Mutating a minibinder against the DnrO protein of Alphaproteobacteria

Target sequence: MTALALCLVLGQPALAAGPHAHEGPTATTRPQLDHGKKWPTDDVLRRGMNDISLAMRQSLGPIHSNVFTSARYEALAARIQAQVDDVVGNCKLPEQADQQLHLVLEQIIDGAARMKSGTGRDEGAIKIVRALAQYGEYFDHAGWQPLKH

Starting binder: QRPRFRSRERADGLWEERATVRPPGEPNPIVFIARRRGNRLTLVREEDGRVYEAEILFEMPDAFIVRVNGRKYLVQLE

Predicted starting complex, target first:
């Protein structure tokens, strides 16, 4: 039952006493290090980012050769979207690391939206490549391999 | 029926817009009417009218990351 599944996923209404937005990250597009150190990652985050990176690695050649169709952009966007949804819902980072991750995820989400239906689908792909580079620069992800652009 | 509200200012001054959420493991996106008041988002499910209260954790131009009952979700505006 769709109604039952929704109740299980979202549960009952409740006031969540969560972290409050700080002044620091408003309108900025760049993460910061944790006093010179990269932020911690968990298994969920690392798996999701690895899959997004793999999806981009498999797609960049055809994108650069201008043979990547609108349907392929939409499928790529959907694959990336699914990984973002999983990371948002399941990763468990310390609050400051989580806030920094949101800055990276914002860029990936916007890039996927541009690839799916926006003007400049290739610009959306470039945005995701740049966001993945920022992820590797600011987050401690063992085995992270930067994309070649 | 009128399912579409896009950045419409209501007479009471409340913001309202159509949104989707894709919970992990769910095959289809779930459609809501989202209403914002301060740092809270009220999500009214279009299918059955159930109401969920969400805390906004992170705001983007066309999306929010929210917490509902201790769990995080990505809410994307239409």
């Amino acid at each position: 039952m769709t109604a039952l599944a929704l109740c299980l996923v979202l549960g009952q209404p409740a006031l969540a006493a969560g972290p409050h937005a700080h002044e620091g990250p408003t309108a900025t597009t760049r993460p910061q290090l944790d006093h010179g150190k990269k932020w911690p990652t968990d298994d969920v985050l690392r798996r999701g980012m690895n899959d997004i990176s793999l999806a981009m690695r498999q797609s960049l050649g055809p994108i650069h050769s201008n043979v990547f169709t609108s349907a392929r952009y939409e499928a790529l966007a959907a694959r990336i979207q699914a990984q973002v949804d999983d990371v948002v819902g399941n990763c468990k980072l310390p609050e400051q690391a989580d806030q920094q991750l949101h800055l990276v995820l914002e860029q990936i989400i916007d890039g996927a939206a541009r690839m799916k239906s926006g003007t400049g689908r290739d610009e959306g792909a470039i945005k995701i490549v740049r966001a993945l580079a920022q992820y590797g620069e600011y987050f401690d992800h063992a085995g992270w391999q930067p994309l070649k652009h | 029926q009128r399912p579409r509200f896009r950045s419409r200012e209501r007479a009471d001054g409340l913001w309202e817009e159509r949104a989707t959420v894709r919970p992990p493991g769910e095959p289809n996106p779930i459609v809501f009417i989202a209403r914002r008041r301060g740092n809270r988002l009220t999500l009214v499910r279009e299918e059955d009218g159930r109401v969920y209260e969400a805390e906004i954790l992170f705001e983007m131009p066309d999306a929010f990351i929210v917490r509902v009952n201790g769990r995080k979700y990505l809410v994307q505006l239409e």

Every structure and outcome here was computed by a prediction model, and nothing was measured in a laboratory.

Variant 1. The binder received two mutations, D to N at position 12 and M to A at position 60. D12, in a loop, had no steady contact, while M60 lay against the target's E106 and I109. The variant showed a large loss in predicted affinity and was dropped. No reliable pose emerged. Shortening M60 may have removed useful packing, although the two mutations could not be separated.

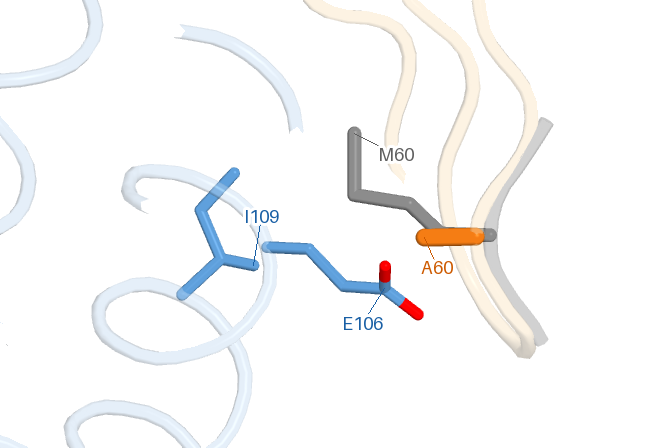
M to A at position 60, overlaid on the earlier pose near target E106 and I109, with the old side chain gray, the new one orange and target residues blue. Dashes in these pictures mark polar contacts in a single prediction; the text goes by what most predictions agree on, which may be fewer bonds.

Variant 2. P to R at position 29 replaced a loop residue with no steady target contact. Predicted affinity rose, and this became the baseline. R29 formed a salt bridge with the target's D85, as did the binder's R22, which left an unfavorable spot near the target's K116. The binder's P24 moved from target D86 to G89. Better charge pairing probably explained the gain.

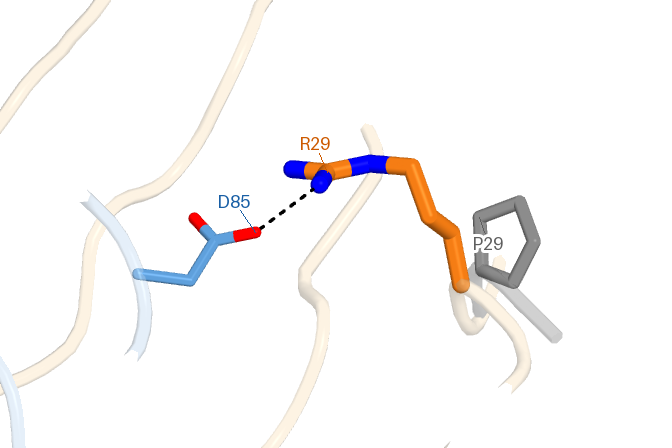
P to R at position 29, with target D85.

Variant 3. F to Y at position 32 came with V to A at position 51. Neither strand residue steadily touched the target in the baseline. The binder's modelled hold stayed about the same, and neither mutation was kept. The pose differed, but both positions remained out of steady contact, which may be why they mattered little.

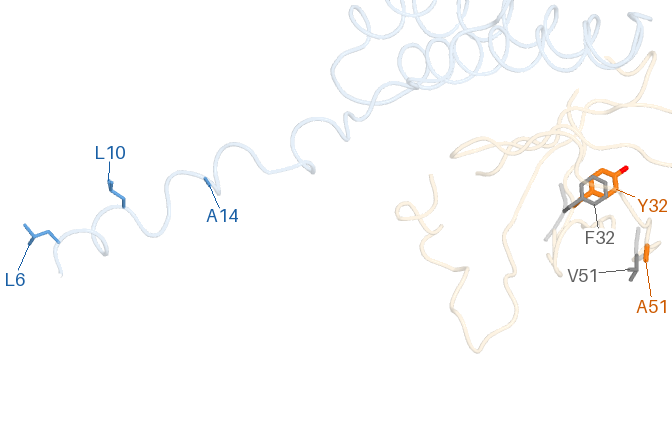
F to Y at position 32 and V to A at position 51, with target L6, L10 and A14.

Variant 4. Y to F at position 52 was paired with L to Q at position 74. Y52 had rested on the target's L6, and L74 on its I109. The variant was predicted to bind far less strongly than the baseline and was discarded. The model could not place it with confidence. A polar glutamine plausibly made a poor partner for isoleucine, but this pair alone could not establish that.

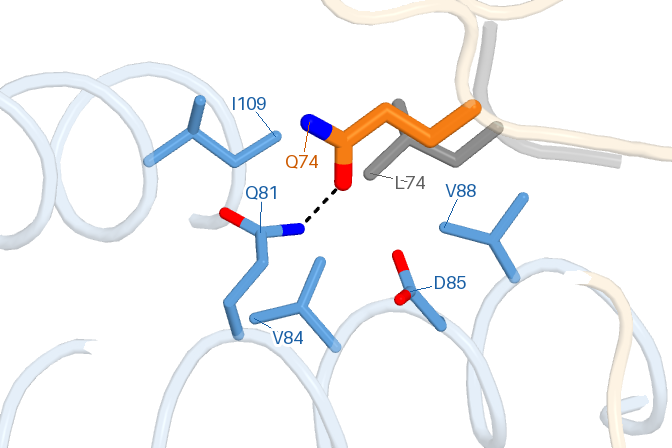
L to Q at position 74, with target Q81, V84, D85, V88 and I109.

Variant 5. V to I at position 51 enlarged a side chain that had no lasting contact. Computed affinity was essentially unchanged, so the baseline stood. The binder sat differently, yet I51 found no steady partner either, suggesting that size mattered little here.

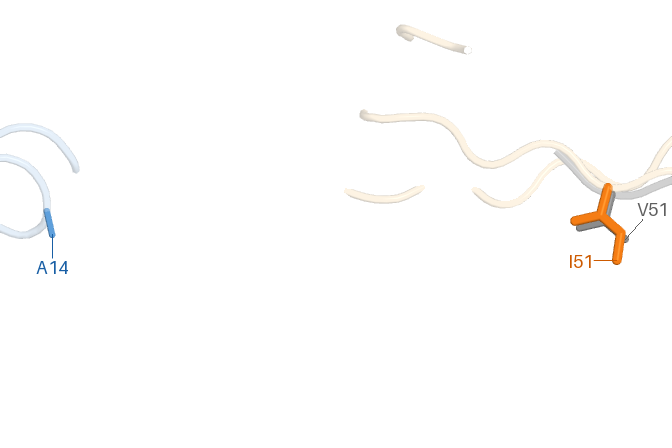
V to I at position 51, with target A14.

Variant 6. Y to F at position 73 removed the hydroxyl from a strand residue that only grazed the target's V9 and V88. Predicted affinity stayed level, and the mutation was not kept. In a shifted pose, F73 just brushed V88, so the hydroxyl appeared dispensable.

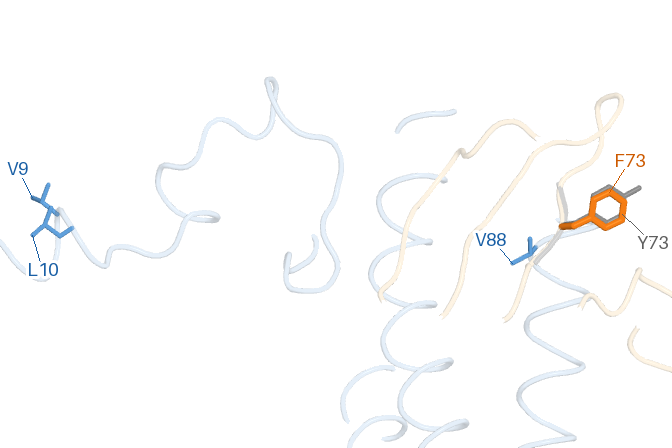
Y to F at position 73, with target V9, L10 and V88.

Variant 7. E to Q at position 47 neutralized a loop residue with no steady partner in the baseline. The binder's expected grip held about even, and the baseline remained. The pose changed, but Q47 also made no lasting contact, so the charge probably contributed little.

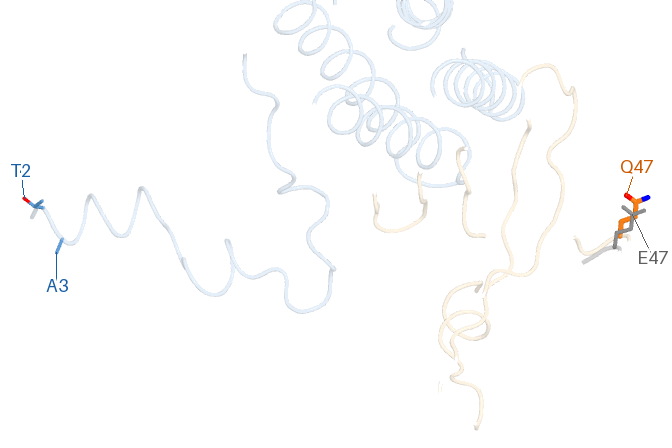
E to Q at position 47, with target T2 and A3.

Variant 8. F to Y at position 58 came with Y to I at position 73. F58, on a strand, had packed against the target's H102, L103 and E106, while Y73 skimmed its V9 and V88. The variant was predicted to bind about as strongly as the baseline and was set aside. In a different pose, Y58 stayed on H102, lost L103 and hydrogen-bonded to E106, while I73 hardly reached V88. The new bond may simply have offset lost packing.

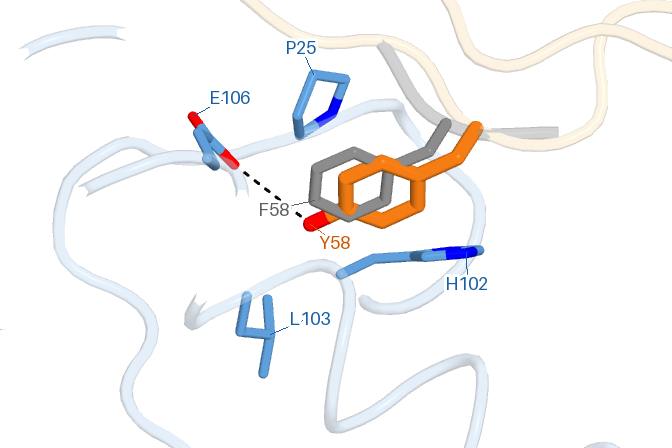
F to Y at position 58, with target P25, H102, L103 and E106.

Variant 9. I to M at position 65 was combined with N to W at position 69. I65 had nestled against the target's V88 and H102, and N69, in a loop, had hydrogen-bonded to the backbone of its Q12. The result was a large loss in computed affinity, and both mutations were dropped. No dependable pose was found. Either disturbed packing or a bulky ring replacing a small hydrogen-bonding group could have been responsible.

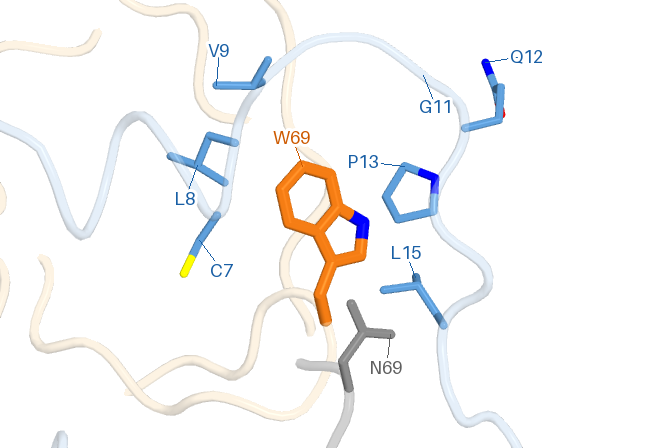
N to W at position 69, with target C7, L8, V9, G11, Q12, P13 and L15.

Variant 10. N to S at position 39 shortened a loop residue in faint contact with the target's H22. Predicted affinity stayed level, and the baseline was retained. S39 had no steady contact. As the pose shifted, the binder's R22 gained a hydrogen bond to the backbone of target A82 and a salt bridge with D86, without evident benefit.

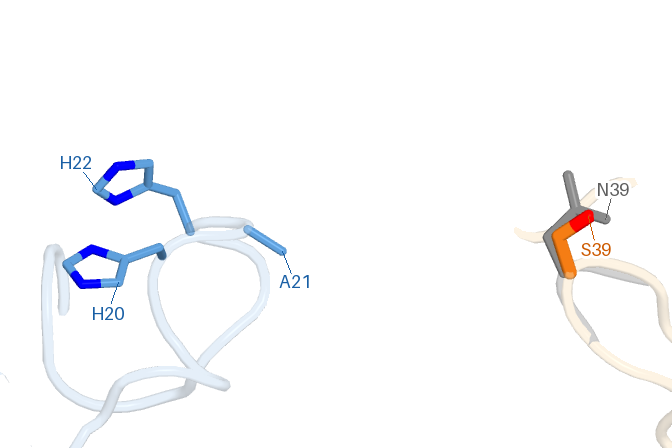
N to S at position 39, with target H20, A21 and H22.

Variant 11. Y to F at position 52 was now made alone, at the residue resting on the target's L6. The modelled hold was about the same, and the mutation was not kept. F52 lost that contact, and the binder's R22 again reached target A82 and D86 in a shifted pose. This tolerance implicated the mutation at position 74 in variant 4, alone or in combination.

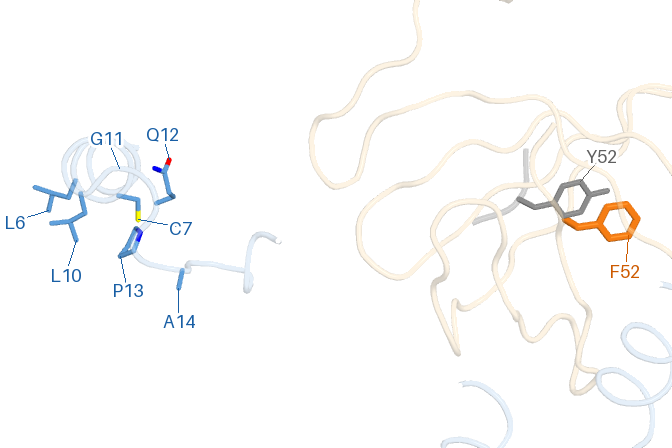
Y to F at position 52, with target L6, C7, L10, G11, Q12, P13 and A14.

Variant 12. R to E at position 22 came with M to F at position 60. R22 had packed against and salt-bridged the target's D85, while M60 covered its E106 and I109. The variant was predicted to bind much less strongly and was rejected. It had no trustworthy pose. Glutamate would be expected to repel D85, and a rigid ring might fit poorly at position 60, but neither effect was isolated.

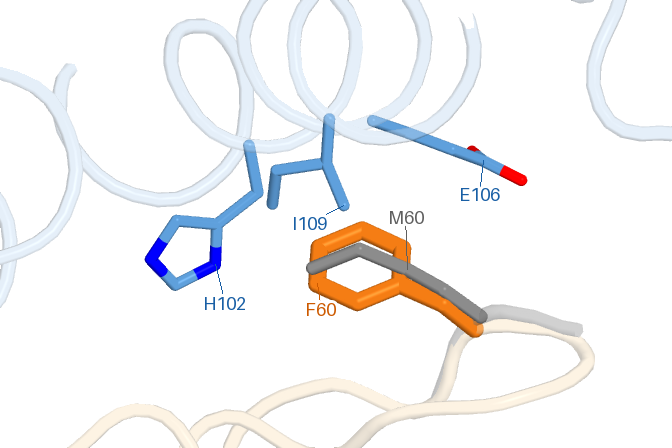
M to F at position 60, with target H102, E106 and I109.

Variant 13. Q to M at position 76 was paired with E to Q at position 78. Q76, on a strand, had only brushed the target's Q81, and the terminal E78 had no steady contact. The variant gained predicted affinity and became the baseline, with both mutations. M76 packed against target Q81 and I109, Q78 stayed free, and the shifted pose brought the binder's R22 to target A82 and D86. Added hydrophobic contact was a plausible cause, though removing a negative charge near an acidic surface might also have helped.

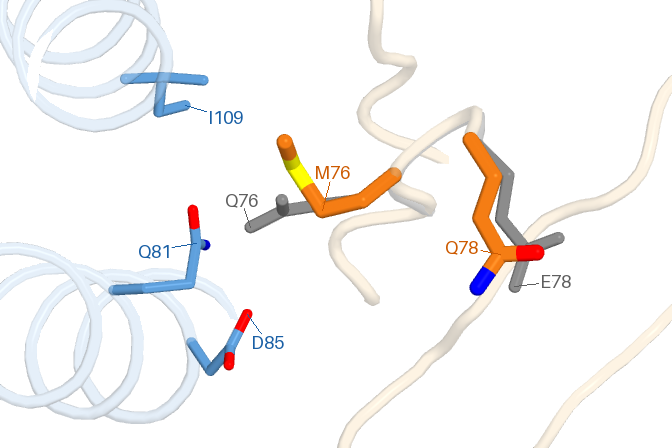
Q to M at position 76 and E to Q at position 78, with target Q81, D85 and I109.

Variant 14. M to A at position 60 came with M to Q at position 76. Both methionines had touched the target's I109, with M60 also on its E106 and M76 on its Q81. Predicted affinity fell sharply, so both methionines stayed. In a shifted pose, A60 reached only E106, Q76 scarcely met Q81, and the binder's R22 no longer packed on target D85. Losing both contacts with I109 was the likely cost.

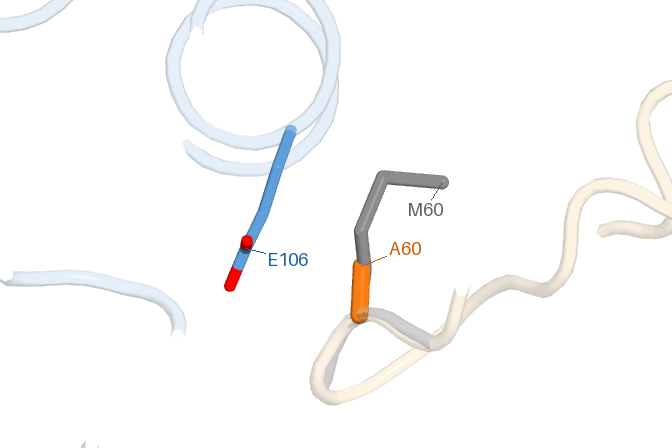
M to A at position 60, with the old binder overlaid on the new pose beside target E106.

Variant 15. F to H at position 58 changed the ring lying against the target's H102, L103 and E106. The binder's modelled hold tightened, and this became the baseline. With a shift in pose, H58 kept H102, gave up L103 and hydrogen-bonded to E106. Tyrosine had made the same contacts in variant 8 without a gain, so the bond alone did not explain the result. The smaller ring may have fitted better, although that earlier variant differed elsewhere too.

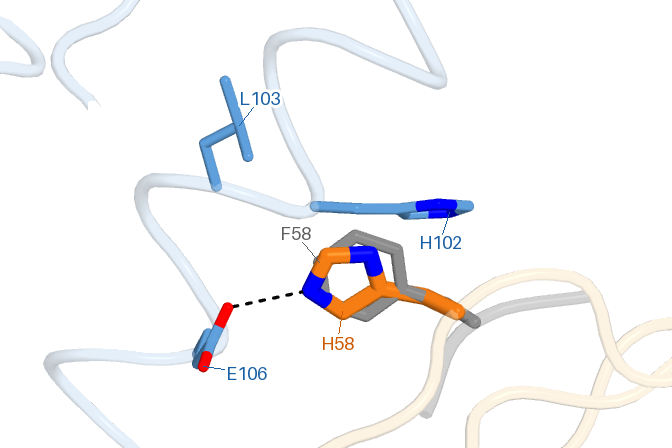
F to H at position 58, with target H102, L103 and E106.

Variant 16. M to H at position 60 replaced the side chain spanning the target's E106 and I109. The variant was predicted to bind far less strongly and was dropped. H60 kept both contacts and added packing and a hydrogen bond with target H102. However, the pose shifted: the binder's H58 lost its bond to E106, its P24 left target G89, and its D62 approached the like-charged target D110. Together with the alanine and phenylalanine variants, this suggested that the site favored a long, flexible, nonpolar side chain.

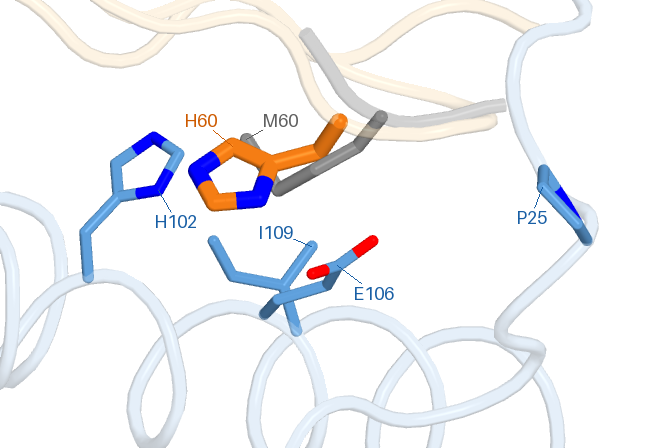
M to H at position 60, with target P25, H102, E106 and I109.

Variant 17. K to F at position 72 changed a strand residue that lay along the target's V88 and formed a salt bridge with its D98. The variant suffered a large loss in predicted affinity and was discarded. No convincing pose remained. Lysine probably suited both neighbors, offering carbon atoms to valine and a charge to aspartate, which phenylalanine could not match.

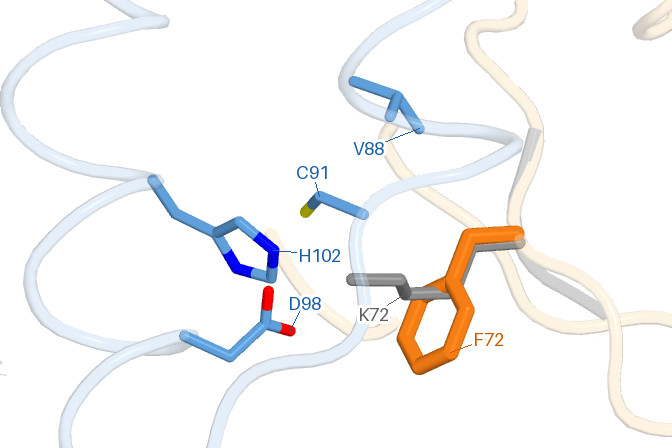
K to F at position 72, overlaid on the earlier pose near target V88, C91, D98 and H102.

The best design was variant 15, carrying R29, H58, M76 and Q78. It had a confidently modelled interface and was predicted to bind far better than the starting binder.

Final binder: QRPRFRSRERADGLWEERATVRPPGEPNRIVFIARRRGNRLTLVREEDGRVYEAEILHEMPDAFIVRVNGRKYLVMLQ

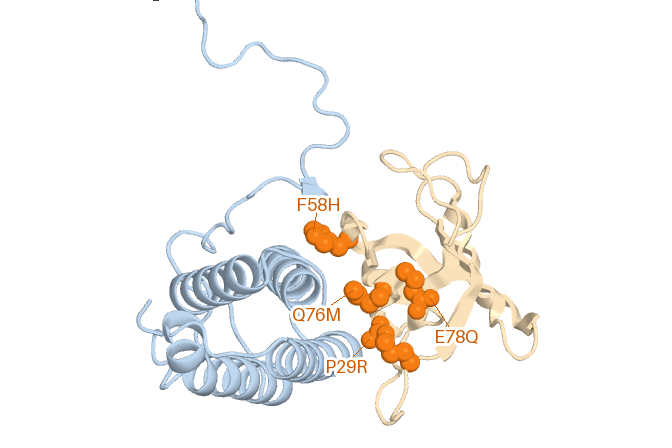
The final complex, with the target pale blue, the binder pale orange and side chains that differ from the start as orange spheres.

On this largely helical site, the predictions favored positive charges facing the target's aspartates: binder R22 at D85 and D86, R29 at D85, and K72 at D98. They favored nonpolar side chains beside these, with binder M60, L74 and M76 around target I109, and I65 against V88 and H102. At binder position 58, a small polar ring suited target H102 and E106. The binder's P24 and R71 also met target G89 and N90, but neither was tested.

The predictions argued against losing the charge at binder position 72 or placing histidine at 60. Less certainly, because the mutations came in pairs, they disfavored an acid at 22, alanine or phenylalanine at 60, glutamine at 74, and the combination of methionine at 65 with tryptophan at 69. The mutations tried at 32, 39, 47, 51, 52 and 73 offered no predicted gain.